The surface this antibody Fv covered was a charged, largely helical face of a DNA-binding helix-turn-helix protein from Eubacteriales. It took in the N-terminal helices, the loop between them and a helical stretch nearer the C-terminus.

Target: METINERIAWCIKDAGIKKAEFARRLNLSQPFVSELCSGKNNPSDRTIADICREFNISELWLRTGEGEPHIQRDEDEEFLEVMEQIHMSDDDLIKRIIKAYWFMEDDEKAAIRKLIDGFTKK

Starting binder: VH: EVQLVESGGGLVQPGRSLRLSCTASGFTFSKYFMDWVRQAPGKGLEWVAEIMSEEYNYHTEYAESVKGRFTISRDDSKSIVYLQMNSLRTEDTALYYCTREQLGRGRYSSYVGMGVWGKGTTVTVSS VL: DIQMTQSPSSVSASVGDRVTITCRASQSKFVIVNWYQQKPGKAPKLLIYKDDILQSGVPSRFSGSGSGTDFTLTISSLQPEDFASYFCQQLWDDPSTFGGGTKVEME

A model of the two together, with the target as the first chain:
Amino acid sequence: METINERIAWCIKDAGIKKAEFARRLNLSQPFVSELCSGKNNPSDRTIADICREFNISELWLRTGEGEPHIQRDEDEEFLEVMEQIHMSDDDLIKRIIKAYWFMEDDEKAAIRKLIDGFTKK
Amino acid sequence: EVQLVESGGGLVQPGRSLRLSCTASGFTFSKYFMDWVRQAPGKGLEWVAEIMSEEYNYHTEYAESVKGRFTISRDDSKSIVYLQMNSLRTEDTALYYCTREQLGRGRYSSYVGMGVWGKGTTVTVSS
Amino acid sequence: DIQMTQSPSSVSASVGDRVTITCRASQSKFVIVNWYQQKPGKAPKLLIYKDDILQSGVPSRFSGSGSGTDFTLTISSLQPEDFASYFCQQLWDDPSTFGGGTKVEME
């Protein structure tokens, strides 16, 4: 992708959301987002920072195309994202499993951990 | 058991109005985007309207063919989506589906496509 | 508006065949494409979203691919339950347009 405008359009596609949704998350109008994607307008430094913060985008990549588009997230951030998806899925079984383990006594948790370790052949 | 049940369809004359309802159950309704999609007899699918969640200030979008005539709305306290159809035309004749947009998988939670569909309610606009 | 040109409009195939359906977006290299299956008298069912992600519960014989404006749904080995109509949809811009559909029918 040769321009910042094309990289912004890529960020929307990568997020898997509509332009209207992207605009609303950034407190921008949809016509303005369309102009950013088409090259009729360029993002301000503030708009670049907002995109990077909201969508976990590397500012170097967005400005220059160099490096990877996403900044690395640690396992805790990935875990929180998965937990949000579980919550939104209305999956009752997995929610019950998580609650049951969390409220187990420490010796019960230890027994479960040993069992799981045996299945994974560590 | 996620369910969407549409109602309010029927036979009406051109120029008249109908209001469709879609009752949702089995999920946290207020967090999802909802859509109407229609299918004329023997034809393909046509997206009609979308209403976003409260987080997105209930933003709405419409197909050009219905803009100004149809209004999508929702009542989160009742888990109902509405489609008010005014100034009906014969080309509005279709089976109308209520749909729930799905949460996507990926780096961010996002709404992608129509993951849950009702059975539809038939609207026939005829003299 | 982005038009989705879907081809072929129909295909006759036998169980075990590889079936390929294509969609082309009239504009924008950044369209997001979903694929739906619809059996006669039934509501559509989401198969693939965000170009190539399989919906939960969809058999692995279904796959999506695409680049730029050209997108493909592939059924690697057709099963009796796969005789149906298939639709692509773009989600990049409003209106969220569908392709014209492809009917997959028994030879």
């Amino acid at each position: 992708m040769e321009t910042i405008n094309e990289r912004i359009a890529w960020c929307i596609k990568d997020a898997g959301i509509k332009k209207a949704e992207f605009a609303r998350r950034l407190n921008l109008s949809q016509p303005f987002v369309s102009e950013l994607c088409s090259g009729k307008n360029n993002p301000s430094d503030r708009t670049i920072a907002d995109i990077c913060r909201e969508f976990n985008i590397s500012e170097l990549w967005l400005r220059t195309g160099e490096g990877e588009p996403h900044i690395q997230r640690d396992e805790d951030e990935e875990f929180l994202e998965v937990m949000e998806q579980i919550h939104m899925s209305d999956d009752d079984l997995i929610k019950r499993i998580i609650k049951a383990y969390w409220f187990m006594e420490d010796d019960e948790k230890a027994a479960i951990r040993k069992l799981i370790d045996g299945f994974t052949k560590k | 058991e996620v369910q969407l049940v549409e109602s309010g369809g029927g036979l009406v004359q051109p120029g008249r109005s109908l209001r469709l309802s879609c009752t949702a159950s089995g999920f946290t309704f207020s967090k999802y985007f909802m859509d109407w999609v229609r299918q004329a007899p023997g034809k393909g699918l046509e997206w009609v309207a979308e209403i976003m969640s409260e987080e997105y200030n209930y933003h709405t979008e419409y197909a050009e063919s219905v803009k100004g005539r149809f209004t999508i709305s929702r009542d989160d306290s009742k888990s109902i989506v509405y489609l008010q159809m005014n100034s009906l035309r014969t080309e509005d004749t279709a089976l109308y589906y209520c749909t729930r947009e799905q949460l996507g998988r990926g780096r961010y939670s996002s709404y992608v496509g129509m993951g849950v569909w009702g059975k539809g309610t038939t609207v026939t606009v005829s003299s | 508006d982005i038009q989705m040109t879907q081809s072929p409009s129909s295909v006759s195939a036998s169980v075990g065949d590889r079936v390929t359906i294509t969609c082309r977006a009239s504009q924008s290299k950044f369209v997001i494409v979903n694929w739906y299956q619809q059996k006669p008298g039934k509501a559509p069912k989401l198969l693939i979203y965000k170009d190539d992600i399989l919906q939960s519960g969809v058999p692995s014989r279904f796959s999506g691919s695409g680049s730029g404006t050209d997108f493909t749904l592939t059924i690697s080995s057709l099963q009796p339950e796969d005789f149906a109509s298939y639709f692509c949809q773009q989600l990049w811009d409003d209106p969220s347009t569908f392709g014209g559909g492809t009917k997959v029918e028994m030879e």

None of these binders was made or tested; all structures and outcomes were computed. Numbering is sequential along each chain, with no antibody scheme. Binder residues are labelled heavy or light, and all others are the target's.

In round 1, heavy L103->Q appeared to leave predicted binding about the same, so the start remained the current lead. This CDR-H3 leucine had rested against M88, whereas glutamine hydrogen-bonded to its backbone. Heavy Y108 meanwhile lost its hold on F55.

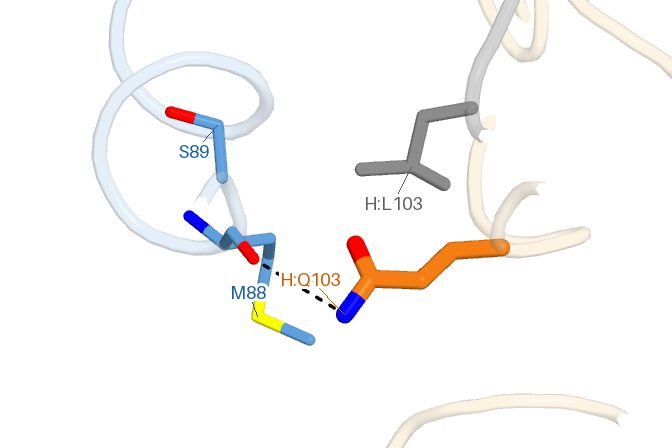
Heavy L103->Q near M88 and S89, with the old binder overlaid on the new pose (old side chain gray, new orange, target blue). Only one of the repeated predictions is pictured each time, with dashes for its possible hydrogen bonds; the discussion ignores those that don't recur across predictions.

Round 2's heavy L103->Q + heavy Y111->Q helped predicted binding and became the current lead. Both glutamines only grazed the target, heavy Q111 near K18 and E21, while heavy Y32 gained a hydrogen bond to D90. Since heavy L103->Q alone had been neutral, replacing the tyrosine probably made the difference, perhaps because a slimmer polar side chain suited those charged neighbours.

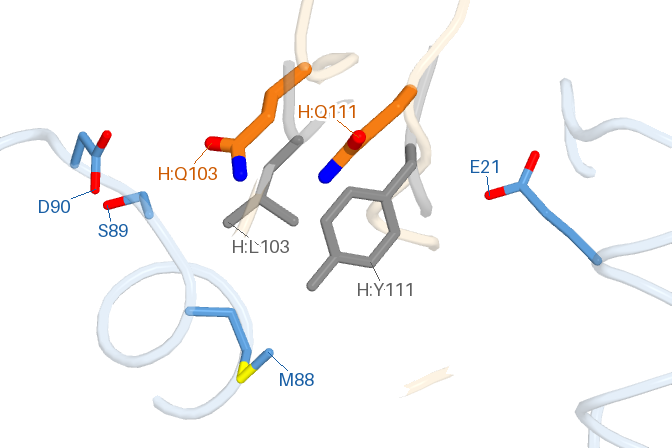
Heavy L103->Q + heavy Y111->Q with E21, M88, S89 and D90.

Had round 3's heavy R107->D + light F30->R gone ahead, predicted binding would have fallen far below the current lead's. Heavy R107 had formed a salt bridge with E81, and light F30 had lain against A9, W10 and K13. The variant could not be placed reliably, so repulsion from E81 or K13 was only a possible cause.

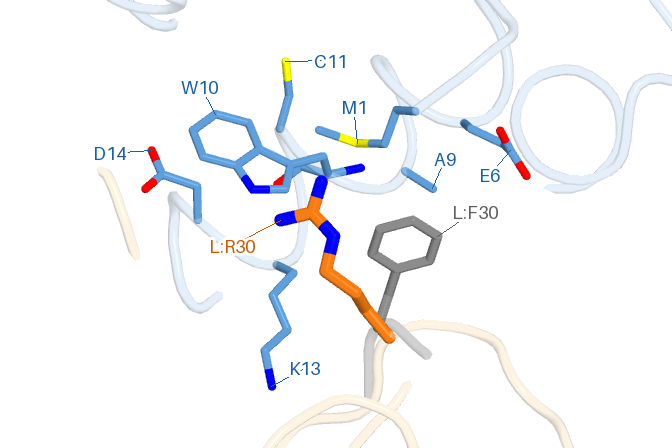
Light F30->R overlaid on the earlier pose, beside A9, W10 and K13.

With heavy N57->Q in place, round 4's binder was predicted to roughly match the current lead. The longer CDR-H2 amide turned a glancing contact with R24 into a hydrogen bond, without evident benefit, and was not kept.

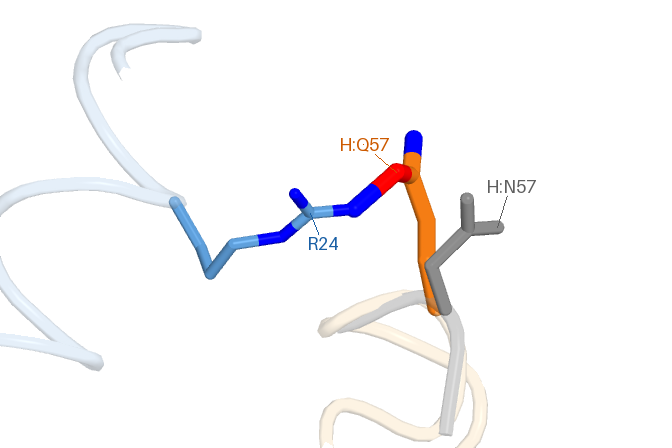
Heavy N57->Q beside R24.

In round 5's model, heavy N57->M + heavy R107->I left the binder far worse, with no dependable placement. Heavy N57 had contributed little contact, whereas isoleucine could not replace the arginine's salt bridge to E81. That made the latter edit the likelier culprit, though neither was tried alone.

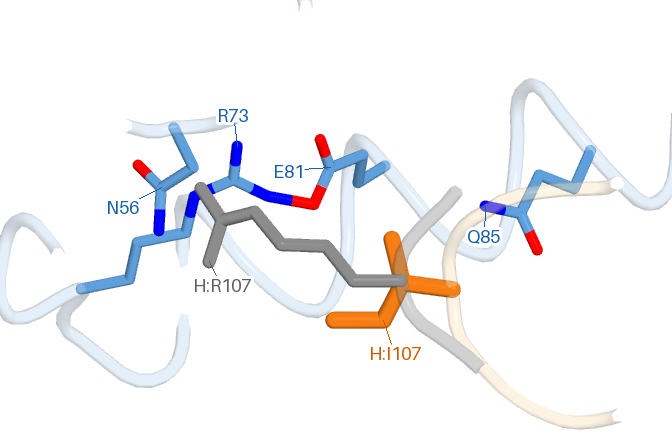
Heavy R107->I with N56, R73, E81 and Q85.

Round 6's light L91->D + light D93->S improved predicted binding, and both CDR-L3 edits were carried forward. Light D91 formed a salt bridge with K18, which leucine had only skimmed, while light S93 replaced a salt bridge to K19 with a hydrogen bond. Heavy R107 also paired with D14. An acid beside K18 made chemical sense, but the credit could not be divided.

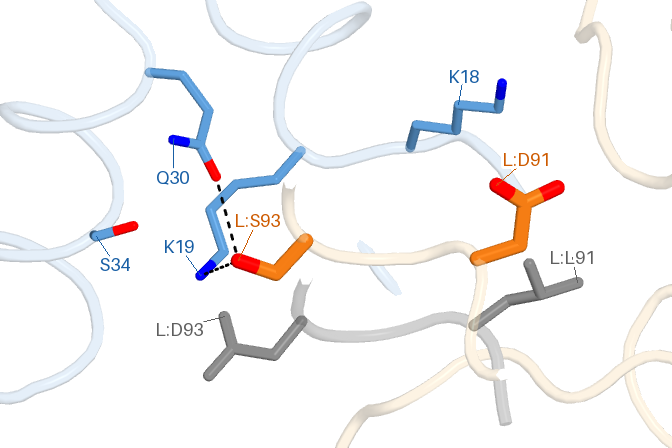
Light L91->D + light D93->S with K18, K19 and Q30.

Adopting light K50->Q + light W92->E in round 7 would have left the current lead much the better predicted binder. Light K50 had hydrogen-bonded to the G16 backbone, and light W92 had nestled against I12 and K19. No trustworthy pose emerged, plausibly because glutamate could not supply the indole's broad nonpolar surface.

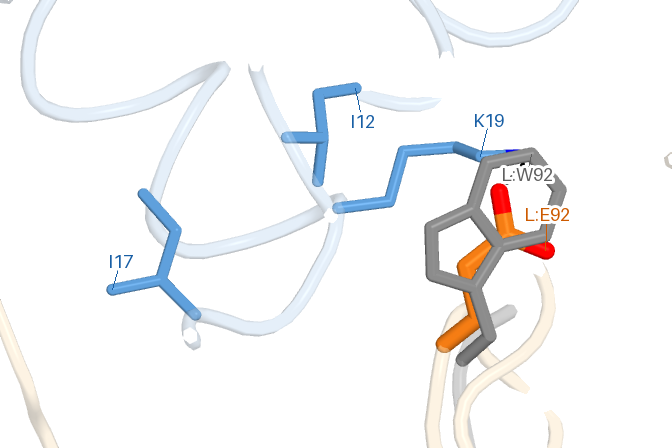
Light W92->E with I12, I17 and K19.

With heavy T28->Y + heavy Y108->H, round 8's binder was predicted to underperform the current lead. Heavy Y28 found no stable partner where threonine had brushed D90. Heavy H108 still touched A15 and F55 but lacked the tyrosine's hydrogen bond to the F55 backbone, perhaps for want of reach.

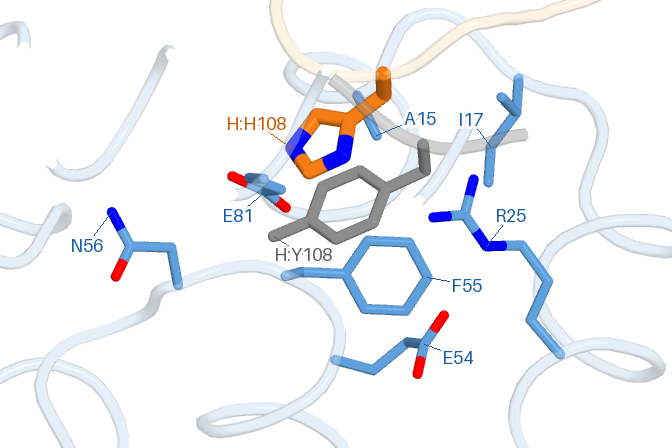
Heavy Y108->H with A15, F55 and N56.

In round 9, heavy G106->T + light S93->D appeared to weaken modelled binding. Threonine lost the glycine's backbone hydrogen bond to Q85, possibly by restricting the loop's shape. Light D93 regained its K19 salt bridge and hydrogen-bonded to Q30, yet those contacts did not rescue the pair.

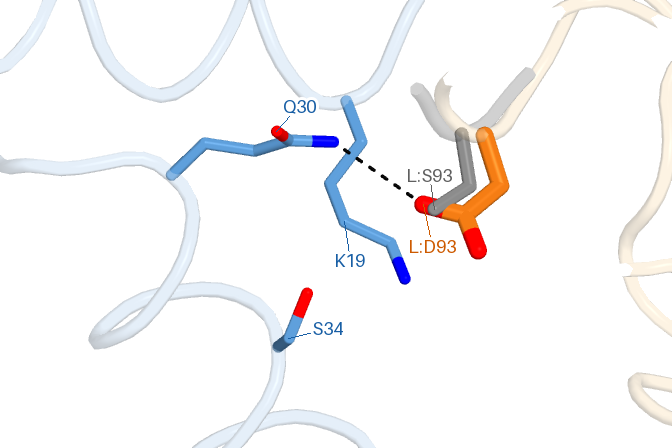
Light S93->D with K19, Q30 and S34.

Round 10's heavy Q111->L + light F30->H badly hurt predicted binding and left the pose uncertain. Heavy Q111 had made backbone hydrogen bonds with K18 and E21. Leucine may have fitted that polar site poorly, or the smaller, more polar histidine may have covered A9 and W10 less well.

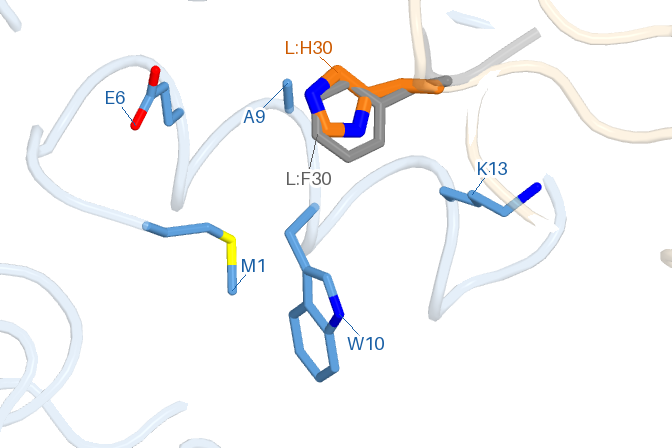
Light F30->H with A9, W10 and K13.

Had heavy Y56->N + light F30->Q been adopted in round 11, the binder would have trailed the current lead by a wide predicted margin. Heavy Y56 had leaned on E21 and R24 and hydrogen-bonded to R25. With aromatic rings swapped for amides on both chains, lost packing was a reasonable guess, but no reliable pose could support it.

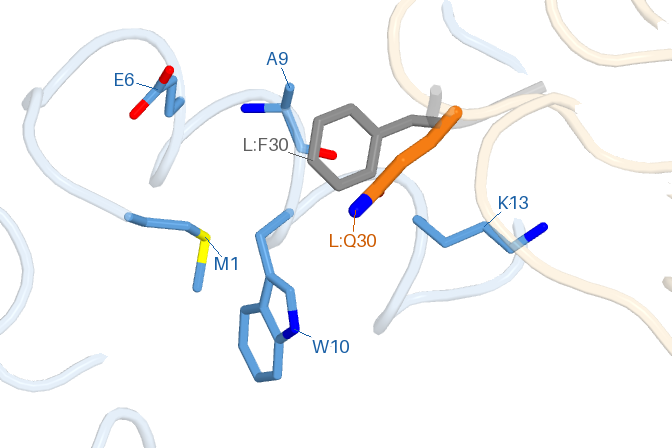
Light F30->Q with A9, W10 and K13.

Carrying heavy G106->T + heavy Q111->Y, round 12's binder fell short of the current lead in the model. Backbone hydrogen bonds to Q85, K18 and E21 disappeared, the pose shifted, and CDR-H1 lost contacts with H87, M88 and D90. Either edit could have unsettled CDR-H3.

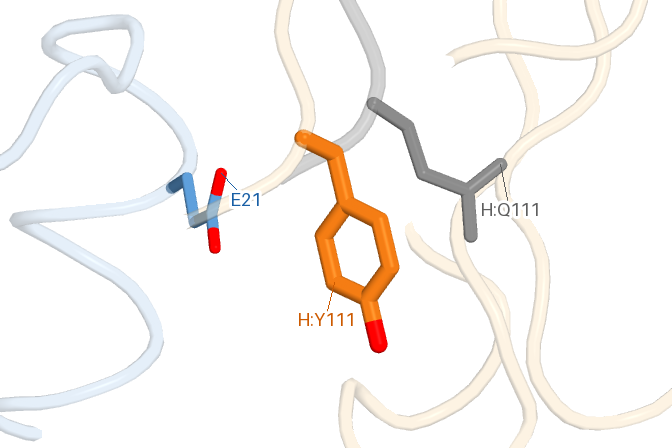
Heavy Q111->Y beside E21.

In round 13, heavy E55->K appeared to strengthen predicted binding and gave the new current lead. This CDR-H2 glutamate had sat close to E84, so reversing its charge probably relieved repulsion, although lysine met a like charge of its own in R25. Heavy Y56 gained a hydrogen bond to E21, as did heavy Y32 to the M88 backbone.

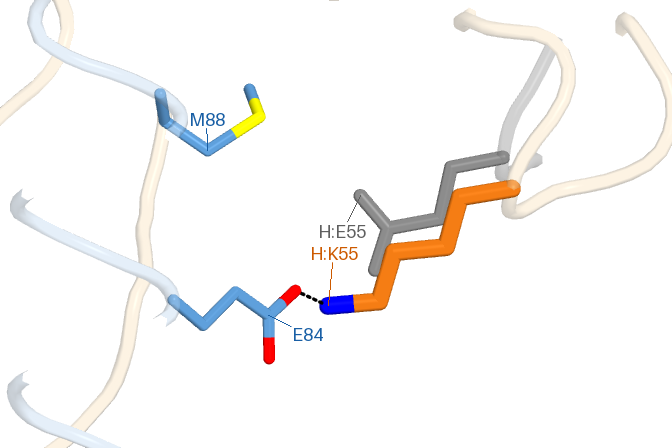
Heavy E55->K with E84 and M88.

Round 14's heavy Q111->Y + light S93->D, both returns to starting residues, sharply reduced predicted binding. Tyrosine lost the backbone hydrogen bond to E21, and heavy Y108 lost bonds to N56 and R73. Aspartate again engaged K19 and Q30, so its own contacts did not explain the drop.

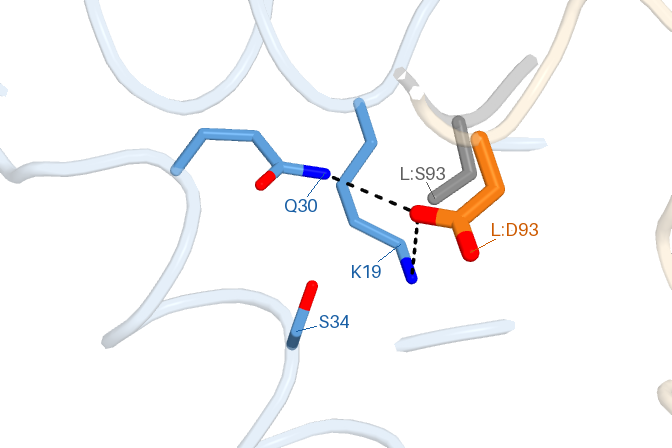
Light S93->D beside K19, Q30 and S34.

Taking up heavy T28->R in round 15 would have roughly matched the current lead's predicted binding, and it was not kept. Unlike threonine, arginine reached H87 and bonded to its backbone. It also approached K95, and heavy K31 lost contact with H87, which may have cancelled the gain.

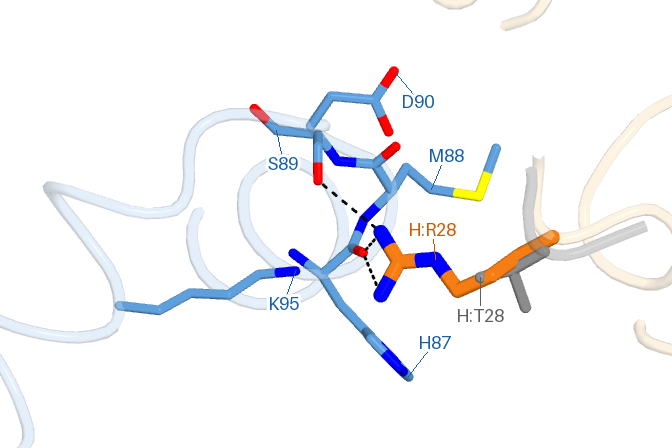
Heavy T28->R with H87, M88 and K95.

With heavy H59->E + heavy S110->K, round 16's binder was predicted to do far worse than the current lead and had no credible placement. Heavy H59 had touched R24, while heavy S110 had tucked against I17 and bonded to the G16 backbone. Lysine may have been too long there, though the glutamate could also have contributed.

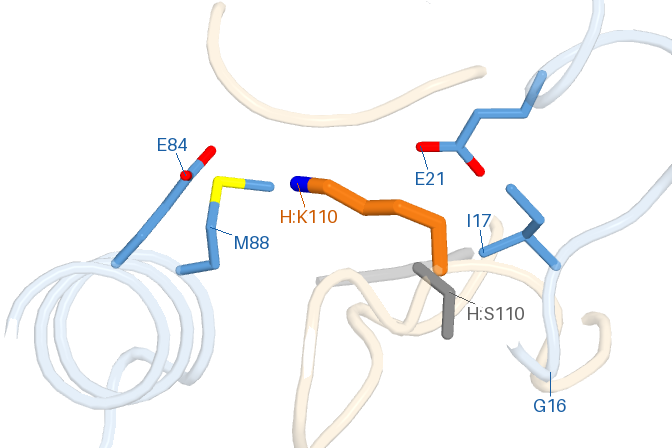
Heavy S110->K overlaid on the earlier pose, near G16, I17 and E21.

In round 17, heavy Q103->L + heavy Q111->T appeared to leave modelled binding worse. Leucine kept the M88 contact, but threonine bonded to the G16 backbone and the link to E21 was gone. Lost contacts with Q85 and D14 suggested a wider CDR-H3 rearrangement.

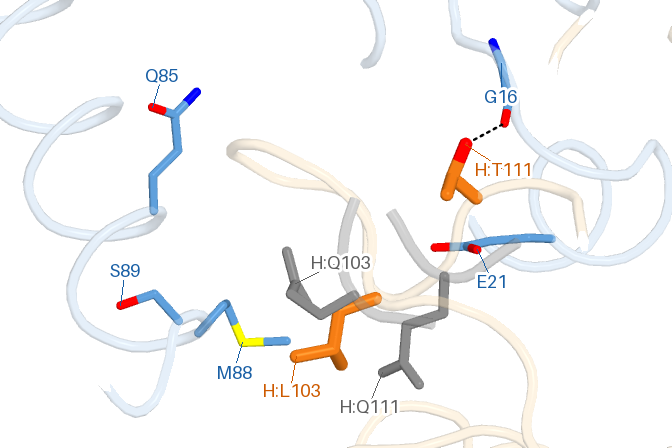
Heavy Q103->L + heavy Q111->T with G16, E21, Q85 and M88.

The best design overall was round 13's, carrying heavy E55->K + heavy L103->Q + heavy Y111->Q + light L91->D + light D93->S. Its predicted binding was far better than the start's, with moderate confidence in the interface.

Final binder: VH: EVQLVESGGGLVQPGRSLRLSCTASGFTFSKYFMDWVRQAPGKGLEWVAEIMSEKYNYHTEYAESVKGRFTISRDDSKSIVYLQMNSLRTEDTALYYCTREQQGRGRYSSQVGMGVWGKGTTVTVSS VL: DIQMTQSPSSVSASVGDRVTITCRASQSKFVIVNWYQQKPGKAPKLLIYKDDILQSGVPSRFSGSGSGTDFTLTISSLQPEDFASYFCQQDWSDPSTFGGGTKVEME

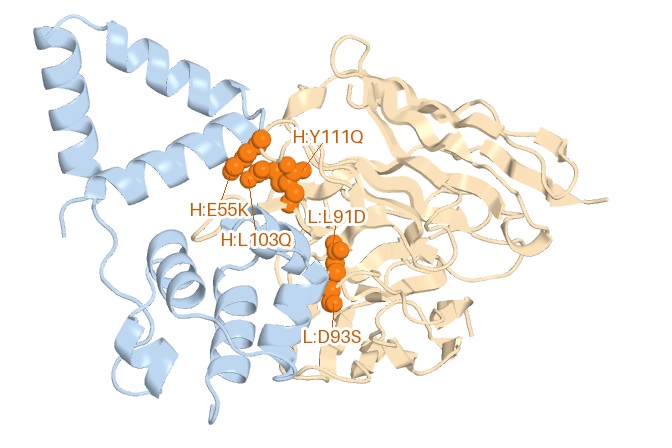
The final complex, with the target pale blue, the binder pale orange and side chains that differ from the start as orange spheres.

For this target, the predictions favored polar partners along G16 to E21: acids near K18 (heavy E50, heavy E101 and possibly light D91), glutamine at heavy 111, and serines at heavy 110 and light 93. Aromatics surrounded that centre, with light F30 on A9 and W10, light W92 on I12 and K19, heavy Y56 on R24 and heavy Y108 on F55. Heavy R107 paired with D14, and flexible heavy G106 reached Q85.

The clearest preferences were lysine over glutamate at heavy 55, near E84, and glutamine over tyrosine at heavy 111. Paired edits argued more tentatively against replacing those aromatics with polar residues, removing heavy R107's positive charge, or enlarging heavy G106 or heavy S110. Extra hydrogen bonds from heavy 28, 57 or 103 brought no clear predicted gain on their own.